# Shaping a nanobody against a YlbF/YmcA protein

The target is a protein from Seinonella peptonophila annotated as Control of competence regulator ComK, YlbF/YmcA; the sequence used may be a single domain of it.

Target sequence: MKSITLRITGDQERIAFQCLHLRKESLEVKLKEKSAAHQSMIRYEIKLINQLLIQLMGSEAQYDPMLL

The site is a helical surface, approached by a 122-residue nanobody with three binding loops, CDR1 to CDR3.

Starting nanobody: QVQLQESGGGLVQAGGSLRLSCAASGTTVSGRLAGWYRQAPGKERELVASIIGDDLTKYADSVKGRFTISRDNAKNTVYLQMNSLKPEDTAVYYCAVPAPDPRNPGIWLAYWGQGTQVTVSS

This is the structural model for those sequences.
Amino acid sequence: MKSITLRITGDQERIAFQCLHLRKESLEVKLKEKSAAHQSMIRYEIKLINQLLIQLMGSEAQYDPMLL
Amino acid sequence: QVQLQESGGGLVQAGGSLRLSCAASGTTVSGRLAGWYRQAPGKERELVASIIGDDLTKYADSVKGRFTISRDNAKNTVYLQMNSLKPEDTAVYYCAVPAPDPRNPGIWLAYWGQGTQVTVSS
Repeated sequence: MKSITLRITGDQERIAFQCLHLRKESLEVKLKEKSAAHQSMIRYEIKLINQLLIQLMGSEAQYDPMLL
Repeated sequence: QVQLQESGGGLVQAGGSLRLSCAASGTTVSGRLAGWYRQAPGKERELVASIIGDDLTKYADSVKGRFTISRDNAKNTVYLQMNSLKPEDTAVYYCAVPAPDPRNPGIWLAYWGQGTQVTVSS
């Protein structure tokens, strides 16, 4: 397991959040269309995205887009 | 229109329990990131608990073992079960859900409820 620390701006954090949500939504659409083998890979990527999103939510509390 | 409606707050004695509900309309919460924040007077809003996917959860250290976040996909509702309440849990509790803007689905916004007051007396 690798640990990486990034120093990013609030806007960079917001863009990362947007991209992850959009990628997850796209994968969920593809999940309905793909074979069992592809579905397994898609579900794995969704799990990784969920792990990233839940970590970012805690760190984004001070950069809530609705508070800017 | 995306709306979040919190309920279940109130006055409770220390050691008591409350269950907060966040009913969503205009978007689905199934599988999506959702969280509970709280803000005490004069303090910054803090994340208390979050949930994503089937059962991946995260909690603030101050509430671990006492609070449980959950979701009922059929009711499109997120819950916060609060047990062993302490006076320091007194705050306005907000649910938050990142979701697509219905007018611009490529843009995701954080939607917030209006908040529900939780007051824990000693």

Numbering runs sequentially along each chain, without an antibody scheme. On the target, Phe17, Leu53, Ile54 and Met57 form a hydrophobic patch, met by the binder's CDR1, CDR2 and framework. The target's Gln18, His21, Leu22 and Glu25 offer a more polar surface, met largely by CDR3.

Every structure and binding outcome here is a computational prediction, not a measurement. Each variant is built on and compared with the current lead, the best design so far, and all substitutions are in the binder.

## 1. Ile52→Glu

Does Ile52→Glu leave binding intact?

Result: No, it impairs predicted binding. In CDR2, Ile52 rests against the target's Asn50, Leu53 and Ile54. Glutamate hydrogen-bonds to Asn50 but loses the hydrophobic partners, and the binder sits differently. The polar bond seems a poor exchange for that packing.

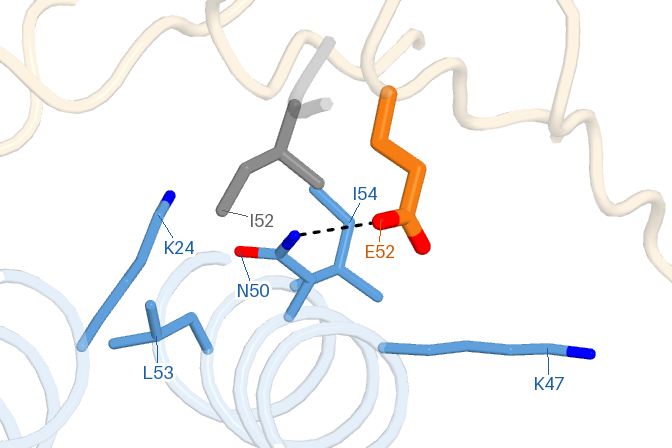
Ile52→Glu, with the old side chain gray, the new one orange and target residues, including Asn50, Leu53 and Ile54, blue. Here and below, any dashes link polar atoms that lie close in one sampled model; the text counts only contacts that most of the models share.

## 2. Ala34→Arg

Is the Ala34→Arg variant a weaker or stronger partner for the target?

Result: Much weaker, the prediction suggests. Ala34 in CDR1 only grazes the target's Met57, and with arginine no reliable complex emerges. There may be too little room for a long, charged side chain.

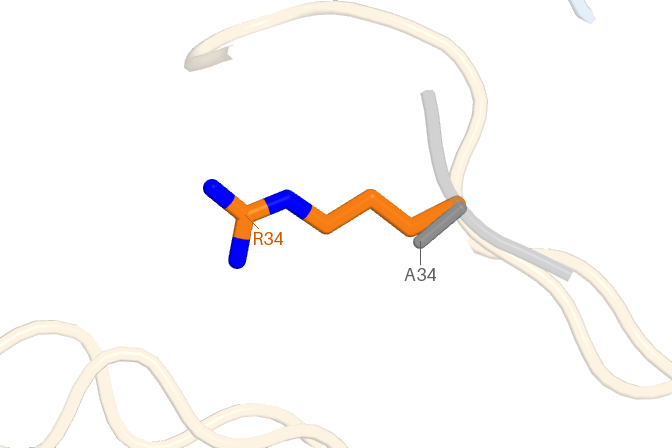
Ala34→Arg, overlaid on the current lead's pose, with no target residue near enough to draw.

## 3. Arg32→Met and Leu33→His

How do Arg32→Met and Leu33→His rate as a joint modification?

Result: Very harmful to predicted binding. In CDR1, Arg32 forms a salt bridge with the target's Glu25, while Leu33 covers the hydrophobic patch. The variant cannot be placed with confidence. Either the lost charge or the polar ring could be responsible.

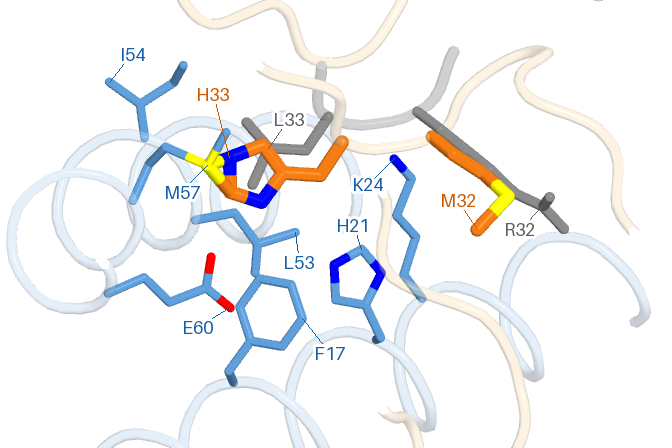
Arg32→Met and Leu33→His, with target residues including Phe17, His21, Leu53 and Met57.

## 4. Gly106→Lys

Does Gly106→Lys weaken or strengthen the association?

Result: Neither, as computed, so the current lead stays. Glycine and lysine at this CDR3 position both merely brush the target's Gln18 and Leu22, and the added charge finds no partner. Elsewhere, the binder's Leu47 loses contact with target Gly58 at no evident cost.

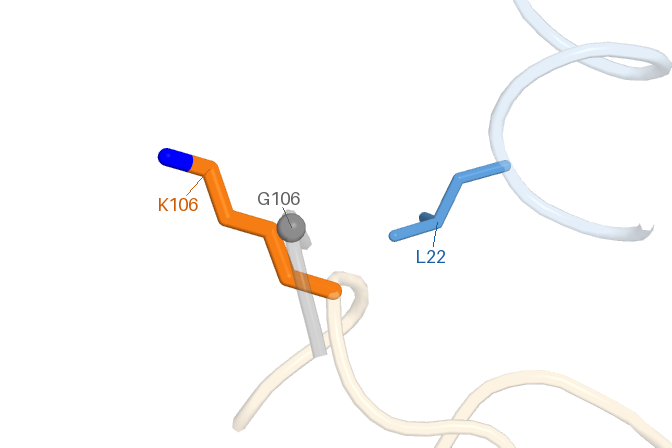
Gly106→Lys, with the target's Leu22.

## 5. Ile52→Val and Ala110→Arg

Do Ile52→Val and Ala110→Arg leave binding intact?

Result: Yes, and they are predicted to improve it. The smaller Val52 keeps the target's Asn50 and Ile54 but releases Leu53. In CDR3, Arg110 trades alanine's contact with target Met66 for a salt bridge to Glu60 and a hydrogen bond to the Met57 backbone. These bonds plausibly outweigh the lost packing, including that of binder Pro98 on target Phe17, though neither substitution is tested alone. This variant becomes the current lead.

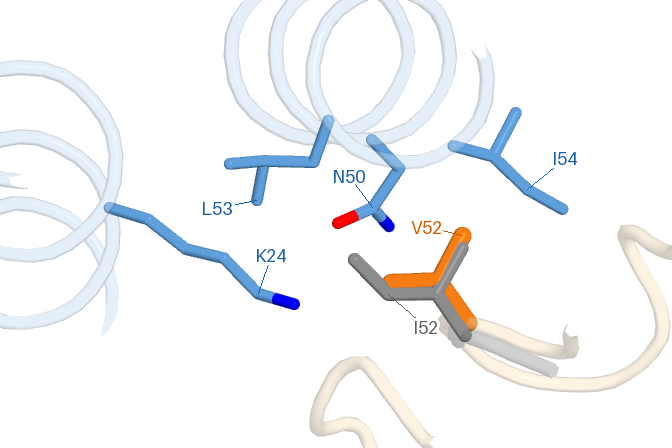
Ile52→Val, with the target's Lys24, Asn50, Leu53 and Ile54.

## 6. Leu33→Val and Ile107→Val

Do Leu33→Val and Ile107→Val make a weaker or stronger partner?

Result: Weaker, according to the model. Val33 gains a backbone hydrogen bond to the target's His21 but no longer reaches Ile54. Position 107 in CDR3 hardly meets the target either way. The binder shifts and Arg110 loses its salt bridge, perhaps because the shorter Val33 seats differently.

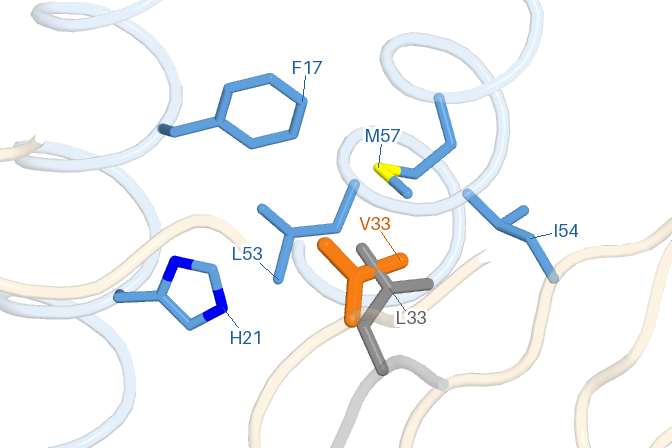
Leu33→Val, with the target's Phe17, His21, Leu53, Ile54 and Met57.

## 7. Gly35→Met and Leu56→Ile

How would you rate Gly35→Met together with Leu56→Ile?

Result: Harmful, by prediction. Met35 in CDR1 packs against the target's Met57, which glycine scarcely reaches, while Ile56 in CDR2 keeps target Asn50 and Ile54 but drops Gln51. The binder's Leu33 also loses Leu53 and Ile54, so the new contact may come at the expense of better ones.

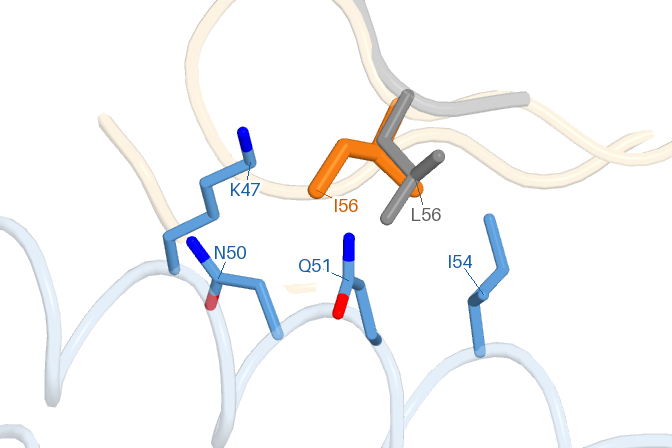
Leu56→Ile, with the target's Lys47, Asn50, Gln51 and Ile54.

## 8. Ser50→Leu and Arg110→Gly

Do Ser50→Leu and Arg110→Gly weaken or strengthen the association?

Result: Neither, in the prediction, and they are not kept. In CDR2, Leu50 adds the target's Met57 to serine's contact with Ile54, while Gly110 gives up arginine's bonds. The binder shifts: its framework Tyr37 hydrogen-bonds to target Asp64, but its Arg32 loses the salt bridge to Glu25. Gains and losses appear to cancel.

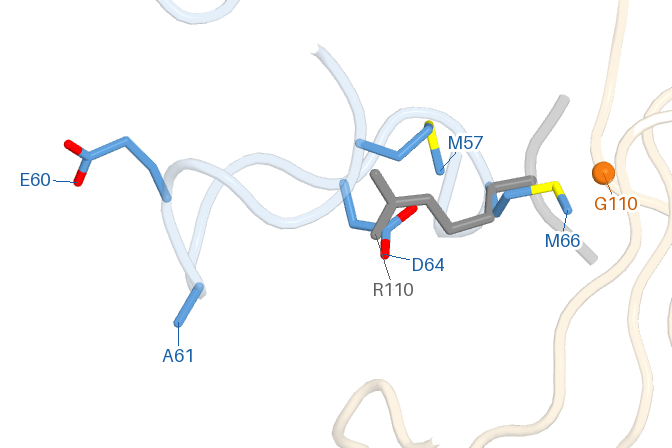
Arg110→Gly, with target residues including Met57, Glu60, Asp64 and Met66.

## 9. Val52→Leu and Lys58→Leu

Do Val52→Leu and Lys58→Leu leave binding intact?

Result: No, they severely impair predicted binding. Both original CDR2 residues lean on the target's Ile54, and the variant has no dependable pose. Leucine's shape may fit poorly, but the two substitutions cannot be separated.

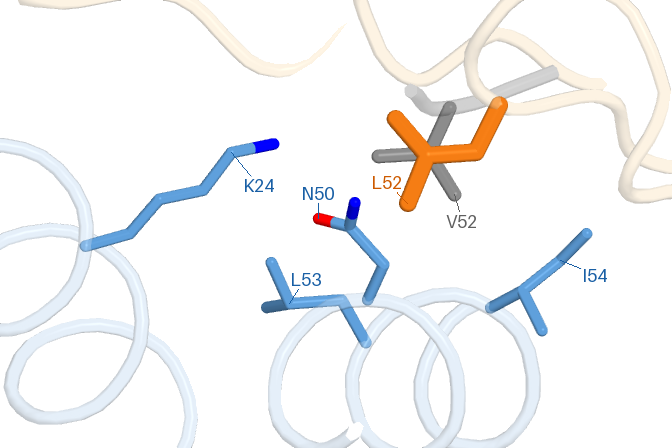
Val52→Leu, with the target's Lys24, Asn50, Leu53 and Ile54.

## 10. Leu33→Arg

Is the Leu33→Arg variant a weaker or stronger partner?

Result: Far weaker, as modelled. Leu33 nestles among the target's Phe17, Leu53, Ile54 and Met57, and arginine yields no credible complex. Burying a charge among these nonpolar side chains probably strips it of water without offering a replacement partner.

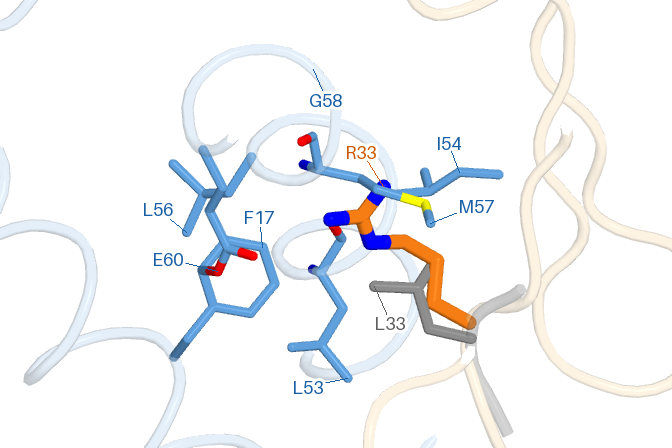
Leu33→Arg, overlaid on the current lead's pose, with target residues including Phe17, Leu53, Ile54 and Met57.

## 11. Pro98→Val

How does Pro98→Val rate as a modification?

Result: Beneficial to predicted binding. In CDR3, Pro98 touches the target's His21, whereas valine also reaches Phe17. Other binder residues adjust: Arg32 packs against His21, Val52 regains target Leu53, and Leu33 makes a backbone hydrogen bond to His21 while releasing Ile54. A branched side chain, free of proline's ring constraint, may let the surfaces settle together. This variant becomes the current lead.

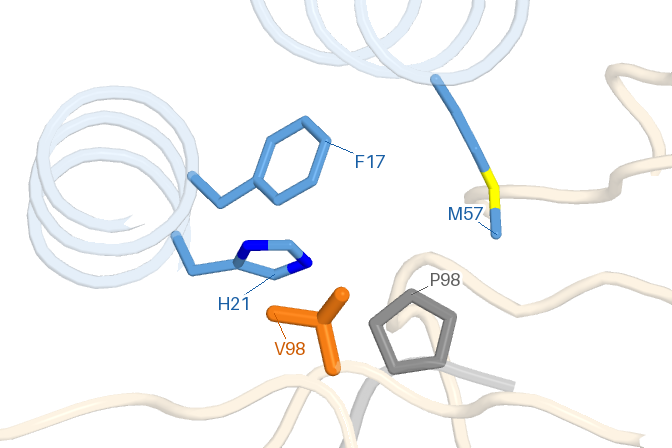
Pro98→Val, with the target's Phe17, His21 and Met57.

## 12. Ala34→Asp and Arg110→Glu

Do Ala34→Asp and Arg110→Glu weaken or strengthen the association?

Result: They greatly weaken it in the model. In the current lead, Arg110 now pairs with the target's Glu13, which glutamate would be expected to repel. Aspartate puts a charge at binder position 34, where arginine also fares badly. Either could explain why no trustworthy pose is found.

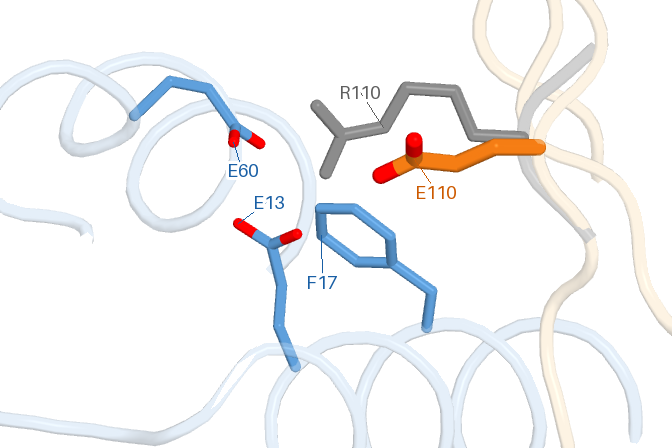
Arg110→Glu, overlaid on the current lead's pose, with the target's Glu13, Phe17 and Glu60.

## 13. Ser50→Met

Does Ser50→Met leave binding intact?

Result: No, predicted binding falls sharply. Methionine keeps the target's Ile54 and adds Met57, but the binder moves. Its Arg32 and Leu33 lose their contacts with target His21, and Leu33 also leaves Leu53. Leucine at position 50 likewise accompanies a shift in variant 8, though with a second substitution and no net cost. Bulk here seems liable to displace CDR1.

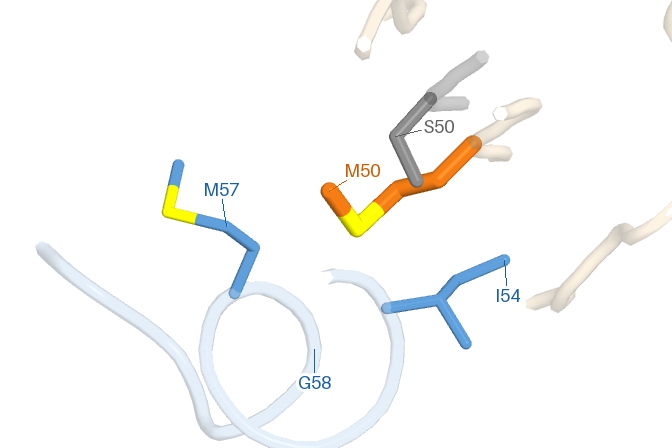
Ser50→Met, with the target's Ile54, Met57 and Gly58.

## 14. Leu33→Arg alongside Val98

With Val98 in place, does Leu33→Arg make a weaker or stronger partner?

Result: Again far weaker, by prediction. Leu33 now lies against the target's Phe17, Leu53 and Met57, and arginine once more leaves the binder without a convincing position. The patch appears no more tolerant of charge than before.

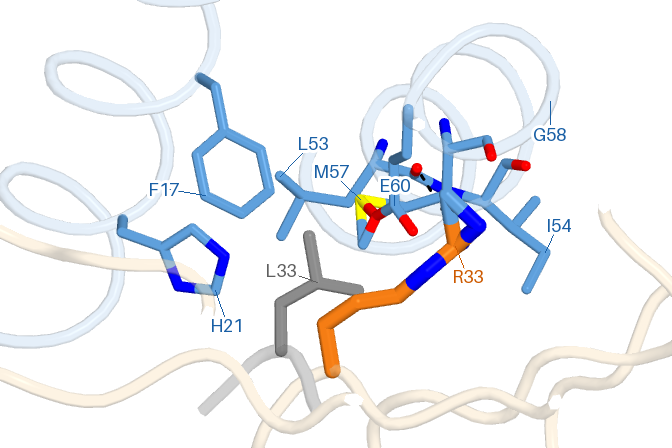
Leu33→Arg, with target residues including Phe17, His21, Leu53 and Met57.

## 15. Leu33→Gln and Gly106→Ser

How would you rate Leu33→Gln together with Gly106→Ser?

Result: Very harmful, as computed. Gln33 hydrogen-bonds to the backbone of the target's Leu53 but loses Phe17 and the bond to His21. Ser106 lacks the backbone hydrogen bond that Gly106 now makes to target Gln18. Both may contribute, and the outcome fits a preference for a nonpolar residue at position 33.

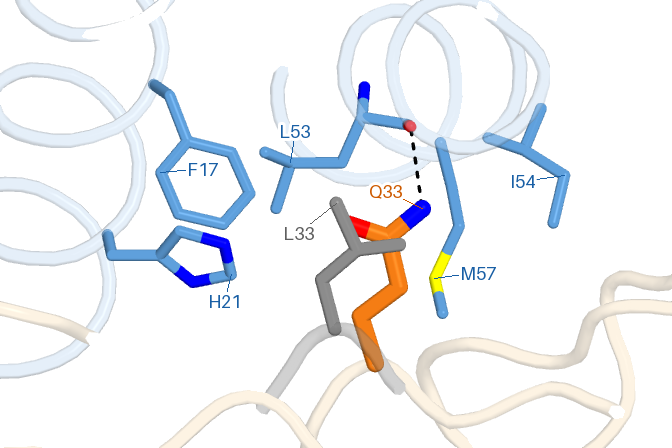
Leu33→Gln, with the target's Phe17, His21, Leu53, Ile54 and Met57.

## 16. Thr57→Glu

Does Thr57→Glu weaken or strengthen the association?

Result: It is predicted to do neither, and is not carried forward. Either residue at this CDR2 position only skims the target's Ile54, which may be why the charge is tolerated. The binder's Ser50 loses its contact with Ile54 without apparent penalty.

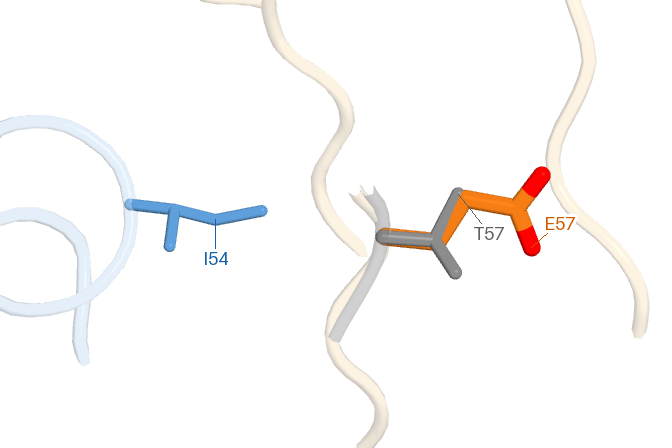
Thr57→Glu, with the target's Ile54.

## 17. Val52→Tyr

Does Val52→Tyr leave binding intact?

Result: No, it badly damages modelled binding. Valine fits against the target's Asn50, Leu53 and Ile54, whereas tyrosine gives no reliable arrangement. Its aromatic ring is probably too large for the space.

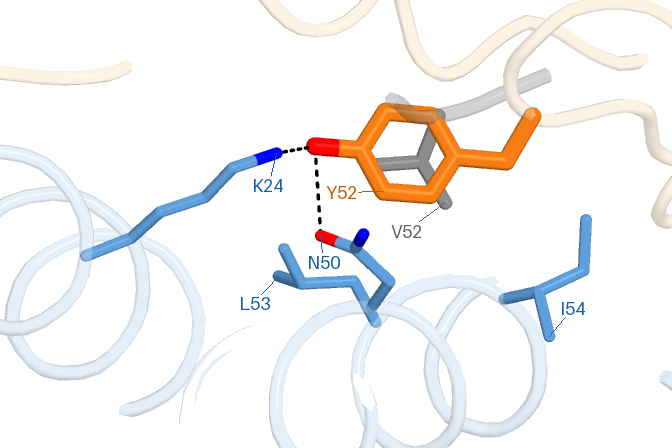
Val52→Tyr, with the target's Lys24, Asn50, Leu53 and Ile54.

## 18. Trp108→Phe

Is the Trp108→Phe variant a weaker or stronger partner?

Result: Weaker, the model suggests. Trp108 in CDR3 spans the target's Gln18, His21, Leu22 and Glu25. Phenylalanine keeps most of this, including a backbone hydrogen bond to Gln18, but stops packing against that residue. The binder shifts and its Leu33 loses the hydrogen bond to His21, so the larger ring may help set the orientation.

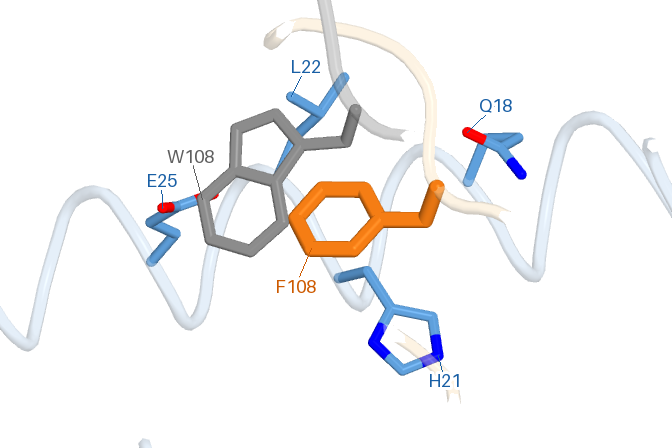
Trp108→Phe, with the target's Gln18, His21, Leu22 and Glu25.

## 19. Trp108→Asp

How does Trp108→Asp rate as a modification?

Result: Severely harmful to predicted binding. The variant cannot be confidently positioned on the target. Aspartate removes tryptophan's broad packing surface and would bring a negative charge near the target's Glu25, both likely costs.

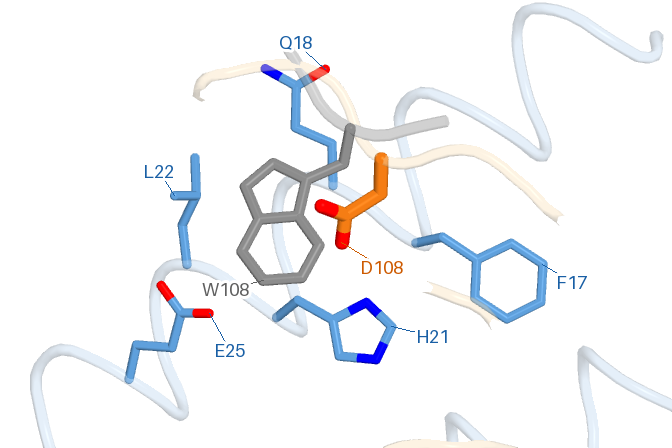
Trp108→Asp, with the target's Phe17, Gln18, His21, Leu22 and Glu25.

## What this target wants from a binder

The best design is variant 11, carrying Ile52→Val, Pro98→Val and Ala110→Arg. It is predicted to bind far better than the starting nanobody, with moderate confidence in its modelled interface.

Final nanobody: QVQLQESGGGLVQAGGSLRLSCAASGTTVSGRLAGWYRQAPGKERELVASIVGDDLTKYADSVKGRFTISRDNAKNTVYLQMNSLKPEDTAVYYCAVVAPDPRNPGIWLRYWGQGTQVTVSS

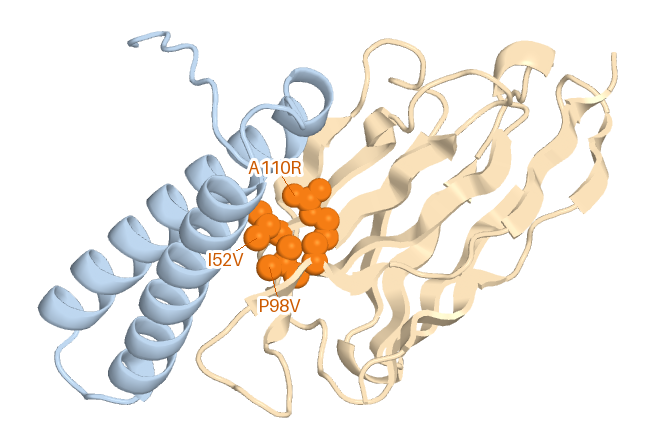
The final complex, with the target pale blue, the binder pale orange and side chains that differ from the start as orange spheres.

The predictions favor an interface built around the binder's Leu33, on the hydrophobic patch of target Phe17, Leu53 and Met57, and its Trp108, a large aromatic across target Gln18, His21, Leu22 and Glu25. Compact, branched hydrophobic residues suit the supporting positions: valine at 98, and valine or isoleucine at 52.

The best design also pairs its Arg32 with target Glu25 and its Arg110 with target Glu13. Neither arginine is tested alone, and Arg110 changes partner between models, so these salt bridges are less certain guides.

The predictions argue against charged or polar side chains at binder position 33, charge at 34, methionine at 50, glutamate or tyrosine at 52, and smaller or acidic residues at 108. Lysine at 106 and glutamate at 57 are tolerated where tried but add nothing. Above all, they favor new contacts that leave Leu33 and Trp108 well seated on the target.